# Variants of a minibinder against a Prevotellaceae YhcH/YjgK/YiaL family protein

The target is a YhcH/YjgK/YiaL family protein from Prevotellaceae.

Target sequence: MIIADLESCRRYYALHEQMEELFRYIRNRDFSCQAPGRITLLENKLFINLDEVELKSKEEQYLEFHQRYIDVQIPLLKEEVMGWSPINLLGNPDIAYDSEKDCGFYKRSGHEYFKVKPGQFTIFFPEEAHAPIIGEGRQKKLVAKIKV

Starting binder: QSAFRRLSPLDQVNIILQAYQSMDIHHQAEYIEEFVQSLEEAGVDSRPARRVKALLEEFHRVAGDEEQARAVMRRIRRALNRLRRELKRLARAQ

Structure prediction before any mutation:
Amino acid sequence: MIIADLESCRRYYALHEQMEELFRYIRNRDFSCQAPGRITLLENKLFINLDEVELKSKEEQYLEFHQRYIDVQIPLLKEEVMGWSPINLLGNPDIAYDSEKDCGFYKRSGHEYFKVKPGQFTIFFPEEAHAPIIGEGRQKKLVAKIKV
Amino acid sequence: QSAFRRLSPLDQVNIILQAYQSMDIHHQAEYIEEFVQSLEEAGVDSRPARRVKALLEEFHRVAGDEEQARAVMRRIRRALNRLRRELKRLARAQ
Repeated sequence: MIIADLESCRRYYALHEQMEELFRYIRNRDFSCQAPGRITLLENKLFINLDEVELKSKEEQYLEFHQRYIDVQIPLLKEEVMGWSPINLLGNPDIAYDSEKDCGFYKRSGHEYFKVKPGQFTIFFPEEAHAPIIGEGRQKKLVAKIKV
Repeated sequence: QSAFRRLSPLDQVNIILQAYQSMDIHHQAEYIEEFVQSLEEAGVDSRPARRVKALLEEFHRVAGDEEQARAVMRRIRRALNRLRRELKRLARAQ
């Protein structure tokens, strides 16, 4: 798991061949007035979901995980809390991985929780589960997916 | 019966509202379909529950038009958030 400032994004380009294209796209645009939707940068390999969501309590959120994509998450309006766990500490999921939806879920508290602010990003890999959108009120955020 | 269908309605709606970040709208609709079936089996009949069902029917009618389908899905999410708050209130009263 990575949490970092967008200003430092070049440090992380070596993690995947699509990482530079993703961050160049994000940093060259203002999403504040853009309507929610999916932005496909490379079919089946790199896309971004721009979404508006209601933040929820820690107790309401599940740890989710993905096997085909790396998650890059960027809150745009306010601080968001995100939970984290390495999957090897979690045992069997409560909702088994679904290969069509590329997700599975654990009804567990995270091992760690981090505050992520506008101007920051997180990266979650397939070996990790995360619990996003924790807080109060509305959030606007990017969830980018990079094919592993 | 899927593992999702065995969860409580409150857990189901929380997962749906969380999963929107990771799924296209057609996969989101599949979870919502299972959720509506679970509500019917549990005898949940409220204005937000009826609204979700009606909007899901509209989503299917416009599914071939991506822009309209996305607009309907945003309306479904608002109805789901209302239903979630109702289910939380009922759960705390227990």

All structures and effects on binding here are a model's predictions, presumably reasonable but not measured.

## Aspartate in place of Arg84

This change is flagged as a possible no-op for predicted affinity. On binder helix 4, Arg84 forms salt bridges with target Glu54 and Glu60. Aspartate gives up both and sits near the like-charged Glu60, but pairs with target Lys56, which may compensate. The starting design remains the current lead.

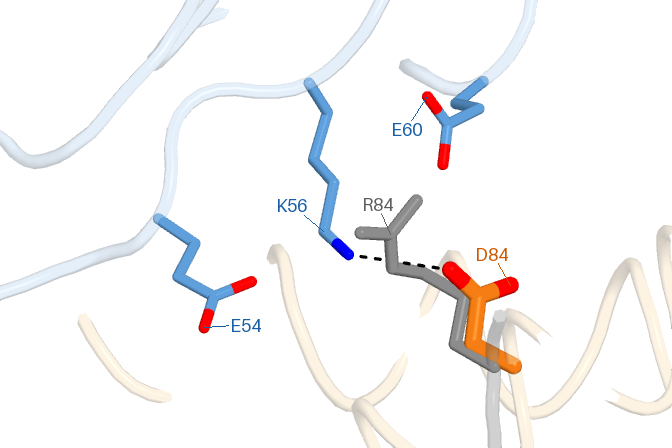
Aspartate (orange) in place of Arg84 (gray), with target Glu54, Lys56 and Glu60 in blue. In every panel, a dashed line is a polar contact in that particular model; some don't hold up in repeat predictions, and the text doesn't count them.

## Leucine in place of Asn14

When it comes to leucine here, predicted binding gets far worse. Asn14, on binder helix 1, makes a backbone hydrogen bond with target Lys56 and rests against target Glu60. The variant cannot be placed reliably, but a hydrocarbon side chain probably suits these charged neighbours poorly.

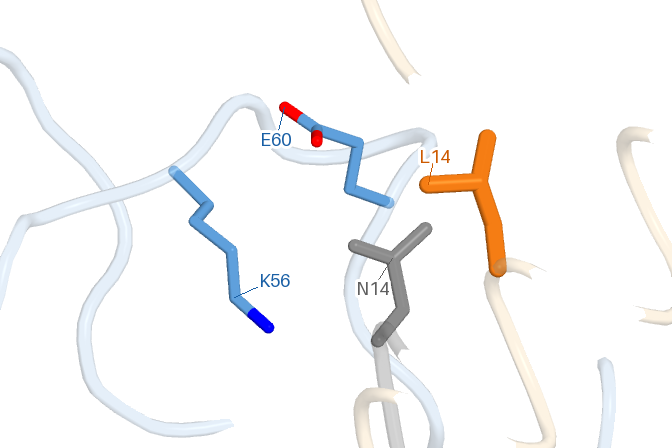
Leucine in place of Asn14, overlaid on the earlier pose beside target Lys56 and Glu60.

## Asparagine in place of Asp11

The call for asparagine is that predicted binding is sharply down. The binder's Asp11, on helix 1, hydrogen-bonds to target Tyr62 and forms a salt bridge with target Lys107. Asparagine is similar in size but neutral, and no convincing complex emerges, suggesting that the charge matters.

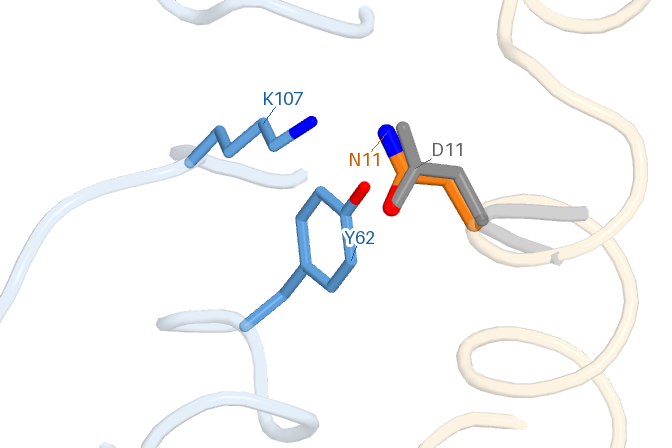
Asparagine in place of Asp11, overlaid on the earlier pose beside target Tyr62 and Lys107.

## Histidine in place of Gln18

The model says histidine greatly weakens the interface. From binder helix 1, Gln18 hydrogen-bonds to the target's Gln61, Glu64 and Tyr62 backbone, while lying against Tyr62 and Pro132. The variant's placement is uncertain; a rigid ring presumably cannot reach all the partners of the flexible amide.

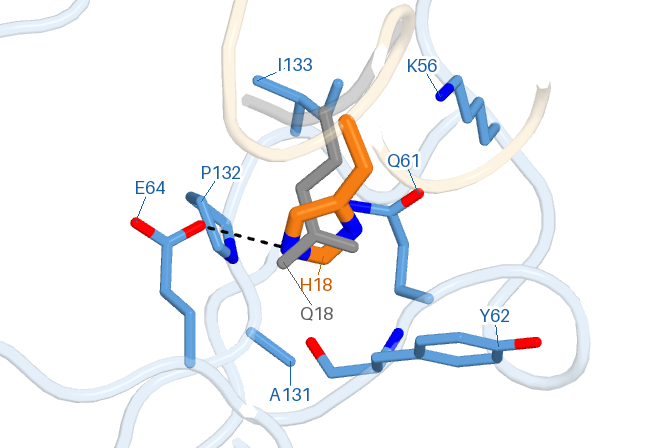
Histidine in place of Gln18, with target residues including Gln61, Tyr62, Glu64 and Pro132.

## Tryptophan in place of Asp24

With tryptophan in this binder loop, the modelled association seems to hold. Both side chains only graze target Arg38, so the extra bulk apparently finds little to do. The change is not kept.

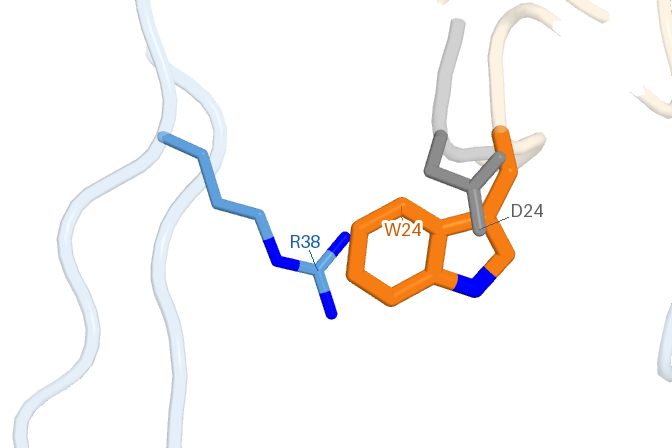
Tryptophan in place of Asp24, near target Arg38.

## Aspartate in place of Ile15

Aspartate here is flagged for a large predicted loss of affinity. Ile15, on binder helix 1, sits against a hydrophobic patch formed by target Tyr62, Ile95 and Phe105. The variant has no dependable docked position, plausibly because burying a carboxylate there is costly.

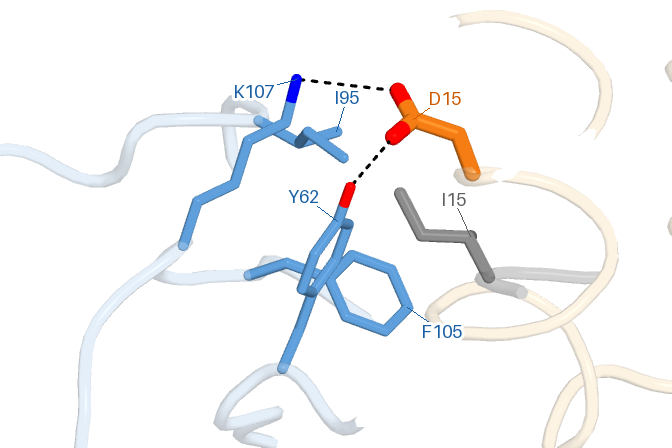
Aspartate in place of Ile15, with target Tyr62, Ile95, Phe105 and Lys107.

## Aspartate in place of Asn14

As for aspartate at position 14, predicted binding gets worse. The backbone hydrogen bond with target Lys56 disappears, and the residue hardly reaches target Glu60, perhaps through charge repulsion. Binder Arg84 adds packing against Glu60, but binder Lys88 loses its own, and binder Asn81 and Arg85 let go of target Glu54.

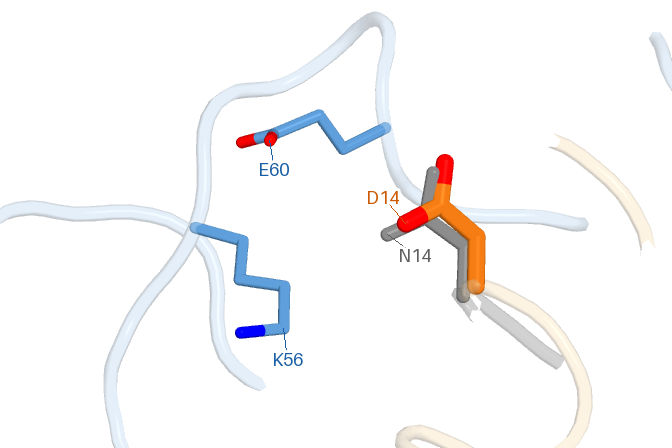
Aspartate in place of Asn14, beside target Lys56 and Glu60.

## Leucine in place of Phe35

The call for this leucine is that predicted binding is up, and the variant becomes the current lead. Neither side chain at this helix 2 position keeps in contact with the target, though binder Asn14 gains another hydrogen bond to target Lys56. The effect may be indirect, through how the binder's helices settle together.

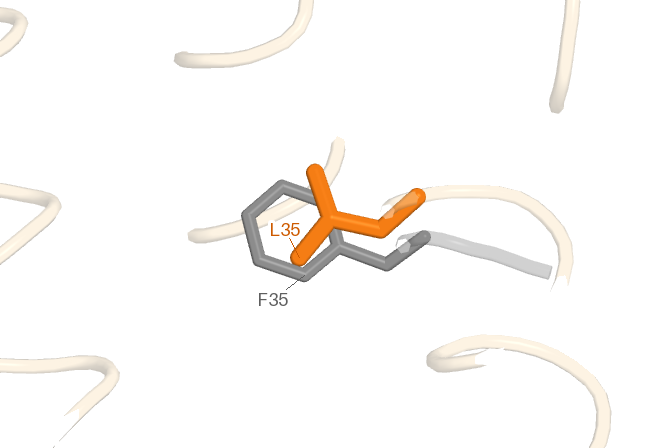
Leucine in place of Phe35, with no target residue close enough to draw.

## Tyrosine in place of Ile15 and tryptophan in place of Tyr31

The model says this pair greatly weakens the interface. Binder Tyr15 keeps isoleucine's contacts with target Tyr62 and Phe105 and adds Ile95, while binder Trp31, on helix 2, still leans on target Lys101. The binder's Gln18, Ala19 and Gln21 also gain contacts, though its Phe4 leaves Ile95. The contacts do not explain so large a loss, and neither change can be blamed alone.

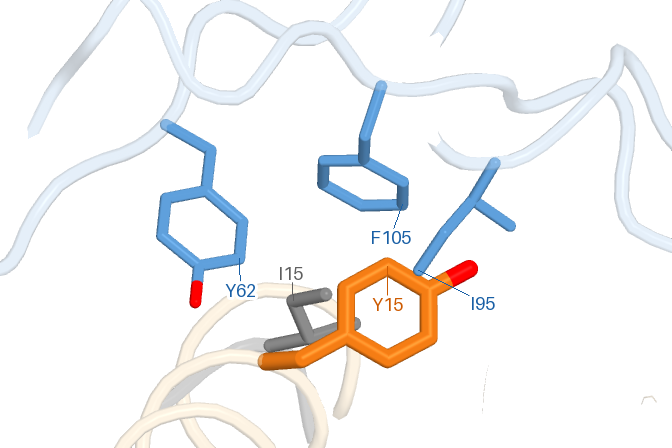
Tyrosine in place of Ile15, with target Tyr62, Ile95 and Phe105.

## Leucine in place of Asp11

With leucine at position 11, the modelled association seems to deteriorate severely, leaving no trustworthy pose. Leucine can supply neither the hydrogen bond to target Tyr62 nor the salt bridge to target Lys107. Taken with the asparagine variant, this points to a need for the carboxylate.

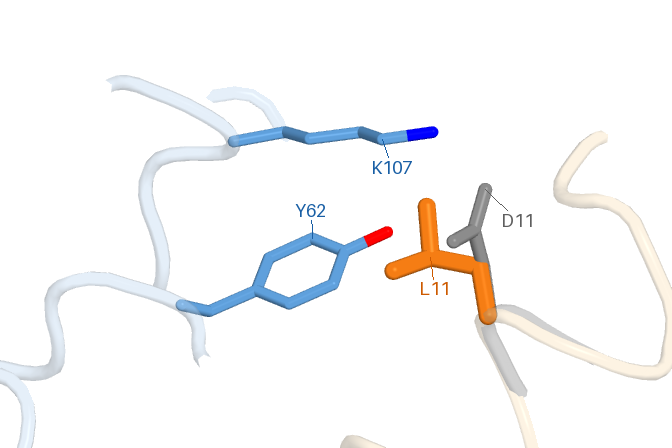
Leucine in place of Asp11, overlaid on the earlier pose beside target Tyr62 and Lys107.

## Leucine in place of Gln28

This change is flagged for a predicted affinity gain and joins Leu35 in the current lead. Position 28, on helix 2, has no lasting target contact before or after. Binder Ser22 gains a backbone hydrogen bond with target Arg38, and binder Arg77 meets target Val53. However, binder Asn14 loses its bonds to target Lys56, and binder Asn81 leaves target Glu54. This mixed exchange offers no clear explanation.

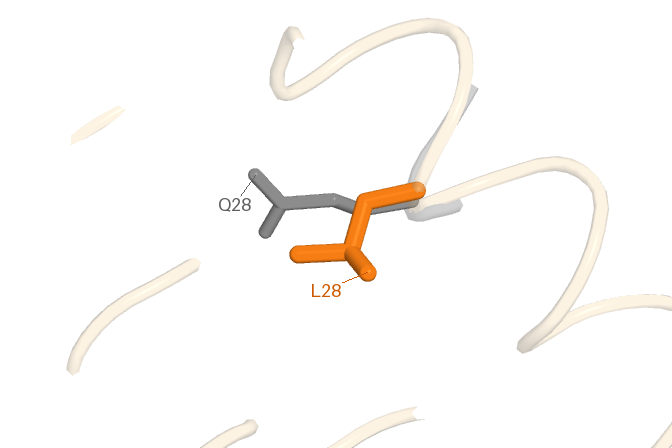
Leucine in place of Gln28, with no target residue near enough to show.

## Tyrosine in place of Ser22

When it comes to this tyrosine, predicted binding stays about where it was. The helix 1 residue retains its backbone hydrogen bond with target Arg38, adds one with Asn49, and lies against target Glu64, His66 and Lys145. Binder Met23 meanwhile loses target Cys103. The added contacts bring no evident benefit, so serine stays.

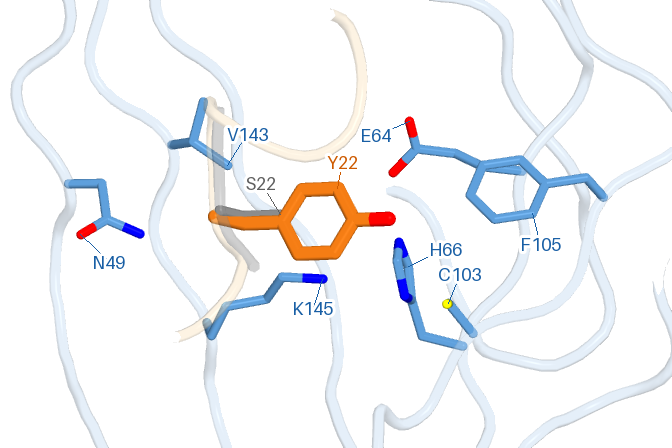
Tyrosine in place of Ser22, with target residues including Asn49, Glu64, His66 and Lys145.

## Alanine in place of Tyr20 and aspartate in place of Arg70

The call for this pair is that predicted binding is up, and both enter the current lead. Position 20, on helix 1, only brushes target Asp51 either way, and position 70, on helix 4, has no persistent target partner. Binder Asn14 recovers its bonds to target Lys56 and binder Asn81 returns to target Glu54, while binder Arg77 releases target Glu52 and Val53. The benefit looks indirect and cannot be assigned to either change.

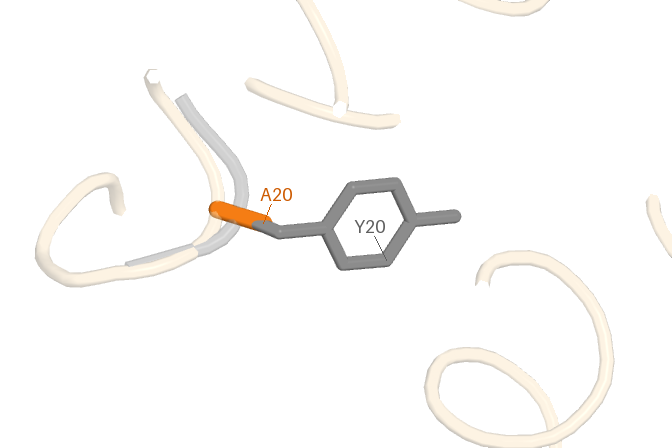
Alanine in place of Tyr20, with no target residue close enough to draw.

## Leucine in place of Ile15

The model says leucine leaves the interface about as strong as before. Like isoleucine, it covers target Tyr62 and Phe105, although binder Asp11 loses hold of Tyr62 and binder Phe4 slips off target Ile95. The patch appears to accept either aliphatic shape. Isoleucine is retained.

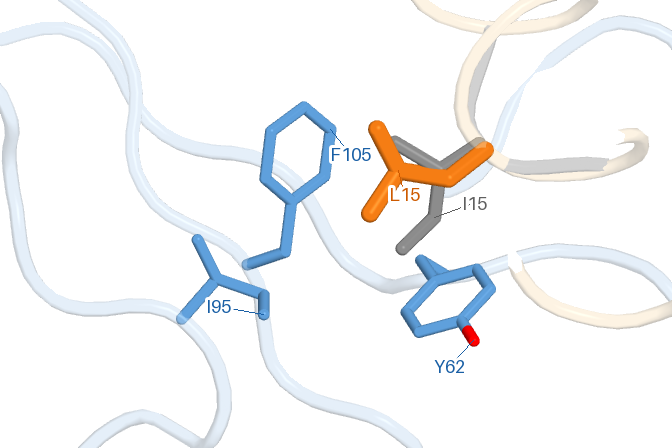
Leucine in place of Ile15, with target Tyr62, Ile95 and Phe105.

## Methionine in place of Phe4

With methionine in this binder loop, the predicted association seems to hold. It rests on target Ile95 as phenylalanine does, and binder Ala3 joins in. Either hydrophobic side chain apparently serves, and the current lead is unchanged.

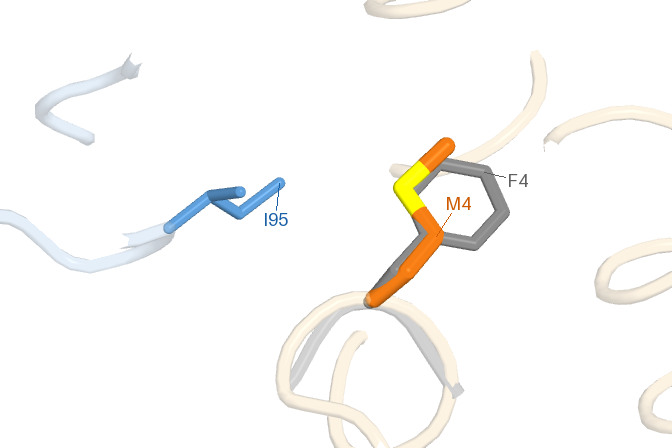
Methionine in place of Phe4, beside target Ile95.

## Histidine in place of Met23 and lysine in place of Arg84

This pair is flagged for a large predicted loss of affinity. In a binder loop, Met23 lies against target Lys101 and Cys103, whereas histidine meets target Asn49 and hydrogen-bonds to Asp51. Binder Lys84 preserves the salt bridge to target Glu60 but puts its positive charge near target Lys56, and binder Asn14 loses both of those partners. Either change, or both, could be responsible.

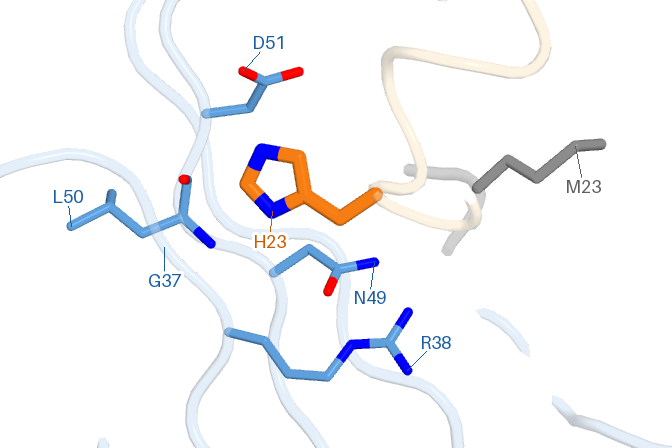
Histidine in place of Met23, with the old binder overlaid on the new pose near target Arg38, Asn49 and Asp51.

## Isoleucine in place of Leu7

As for isoleucine in this binder loop, predicted binding stays roughly level. Leucine sits against target Ile95, while isoleucine only skims it and target Tyr62, and binder Phe4 loses Ile95 too. That packing seems forgiving. The change is not kept.

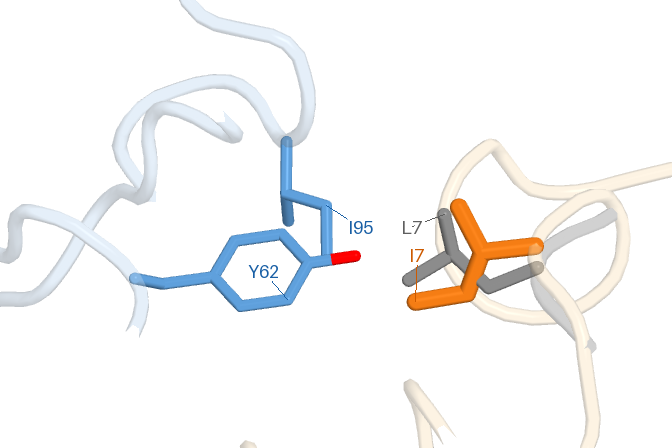
Isoleucine in place of Leu7, near target Tyr62 and Ile95.

## The best design and what the target wants

The best design carries leucine in place of both Phe35 and Gln28, alanine in place of Tyr20 and aspartate in place of Arg70. It is predicted to bind far better than the start, with a confidently modelled interface.

Final binder: QSAFRRLSPLDQVNIILQAAQSMDIHHLAEYIEELVQSLEEAGVDSRPARRVKALLEEFHRVAGDEEQADAVMRRIRRALNRLRRELKRLARAQ

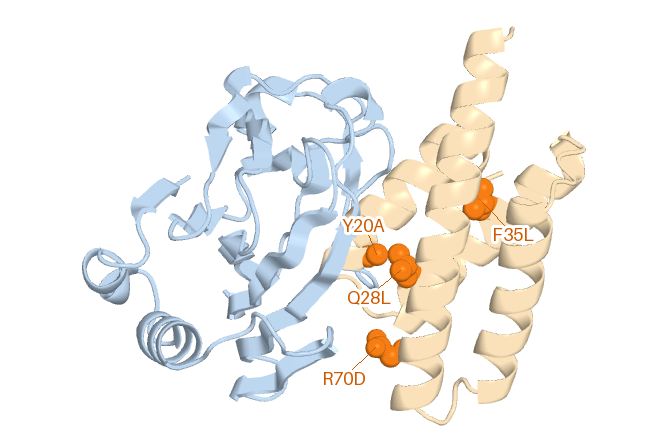
The final complex, with the target pale blue, the binder pale orange and side chains that differ from the start as orange spheres.

The predictions favor an interface anchored by binder helix 1. That means a carboxylate at 11 for target Tyr62 and Lys107, a neutral amide at 14 for target Lys56 and Glu60, isoleucine or leucine at 15 for target Tyr62 and Phe105, and glutamine at 18 for its hydrogen-bond network. Around this core, binder Met23 and helix 2 gather at target Lys101, while basic side chains on helix 4 meet target Asp51, Glu54 and Glu60.

Binder positions 4, 7, 22, 24 and 84 each tolerate the single change tried, and the predicted gains come from changes with little or no direct target contact. The predictions argue against removing the charge at 11, leucine at 14, aspartate at 14 or 15, and histidine at 18, and against pairing Tyr15 with Trp31 or His23 with Lys84 in the binder.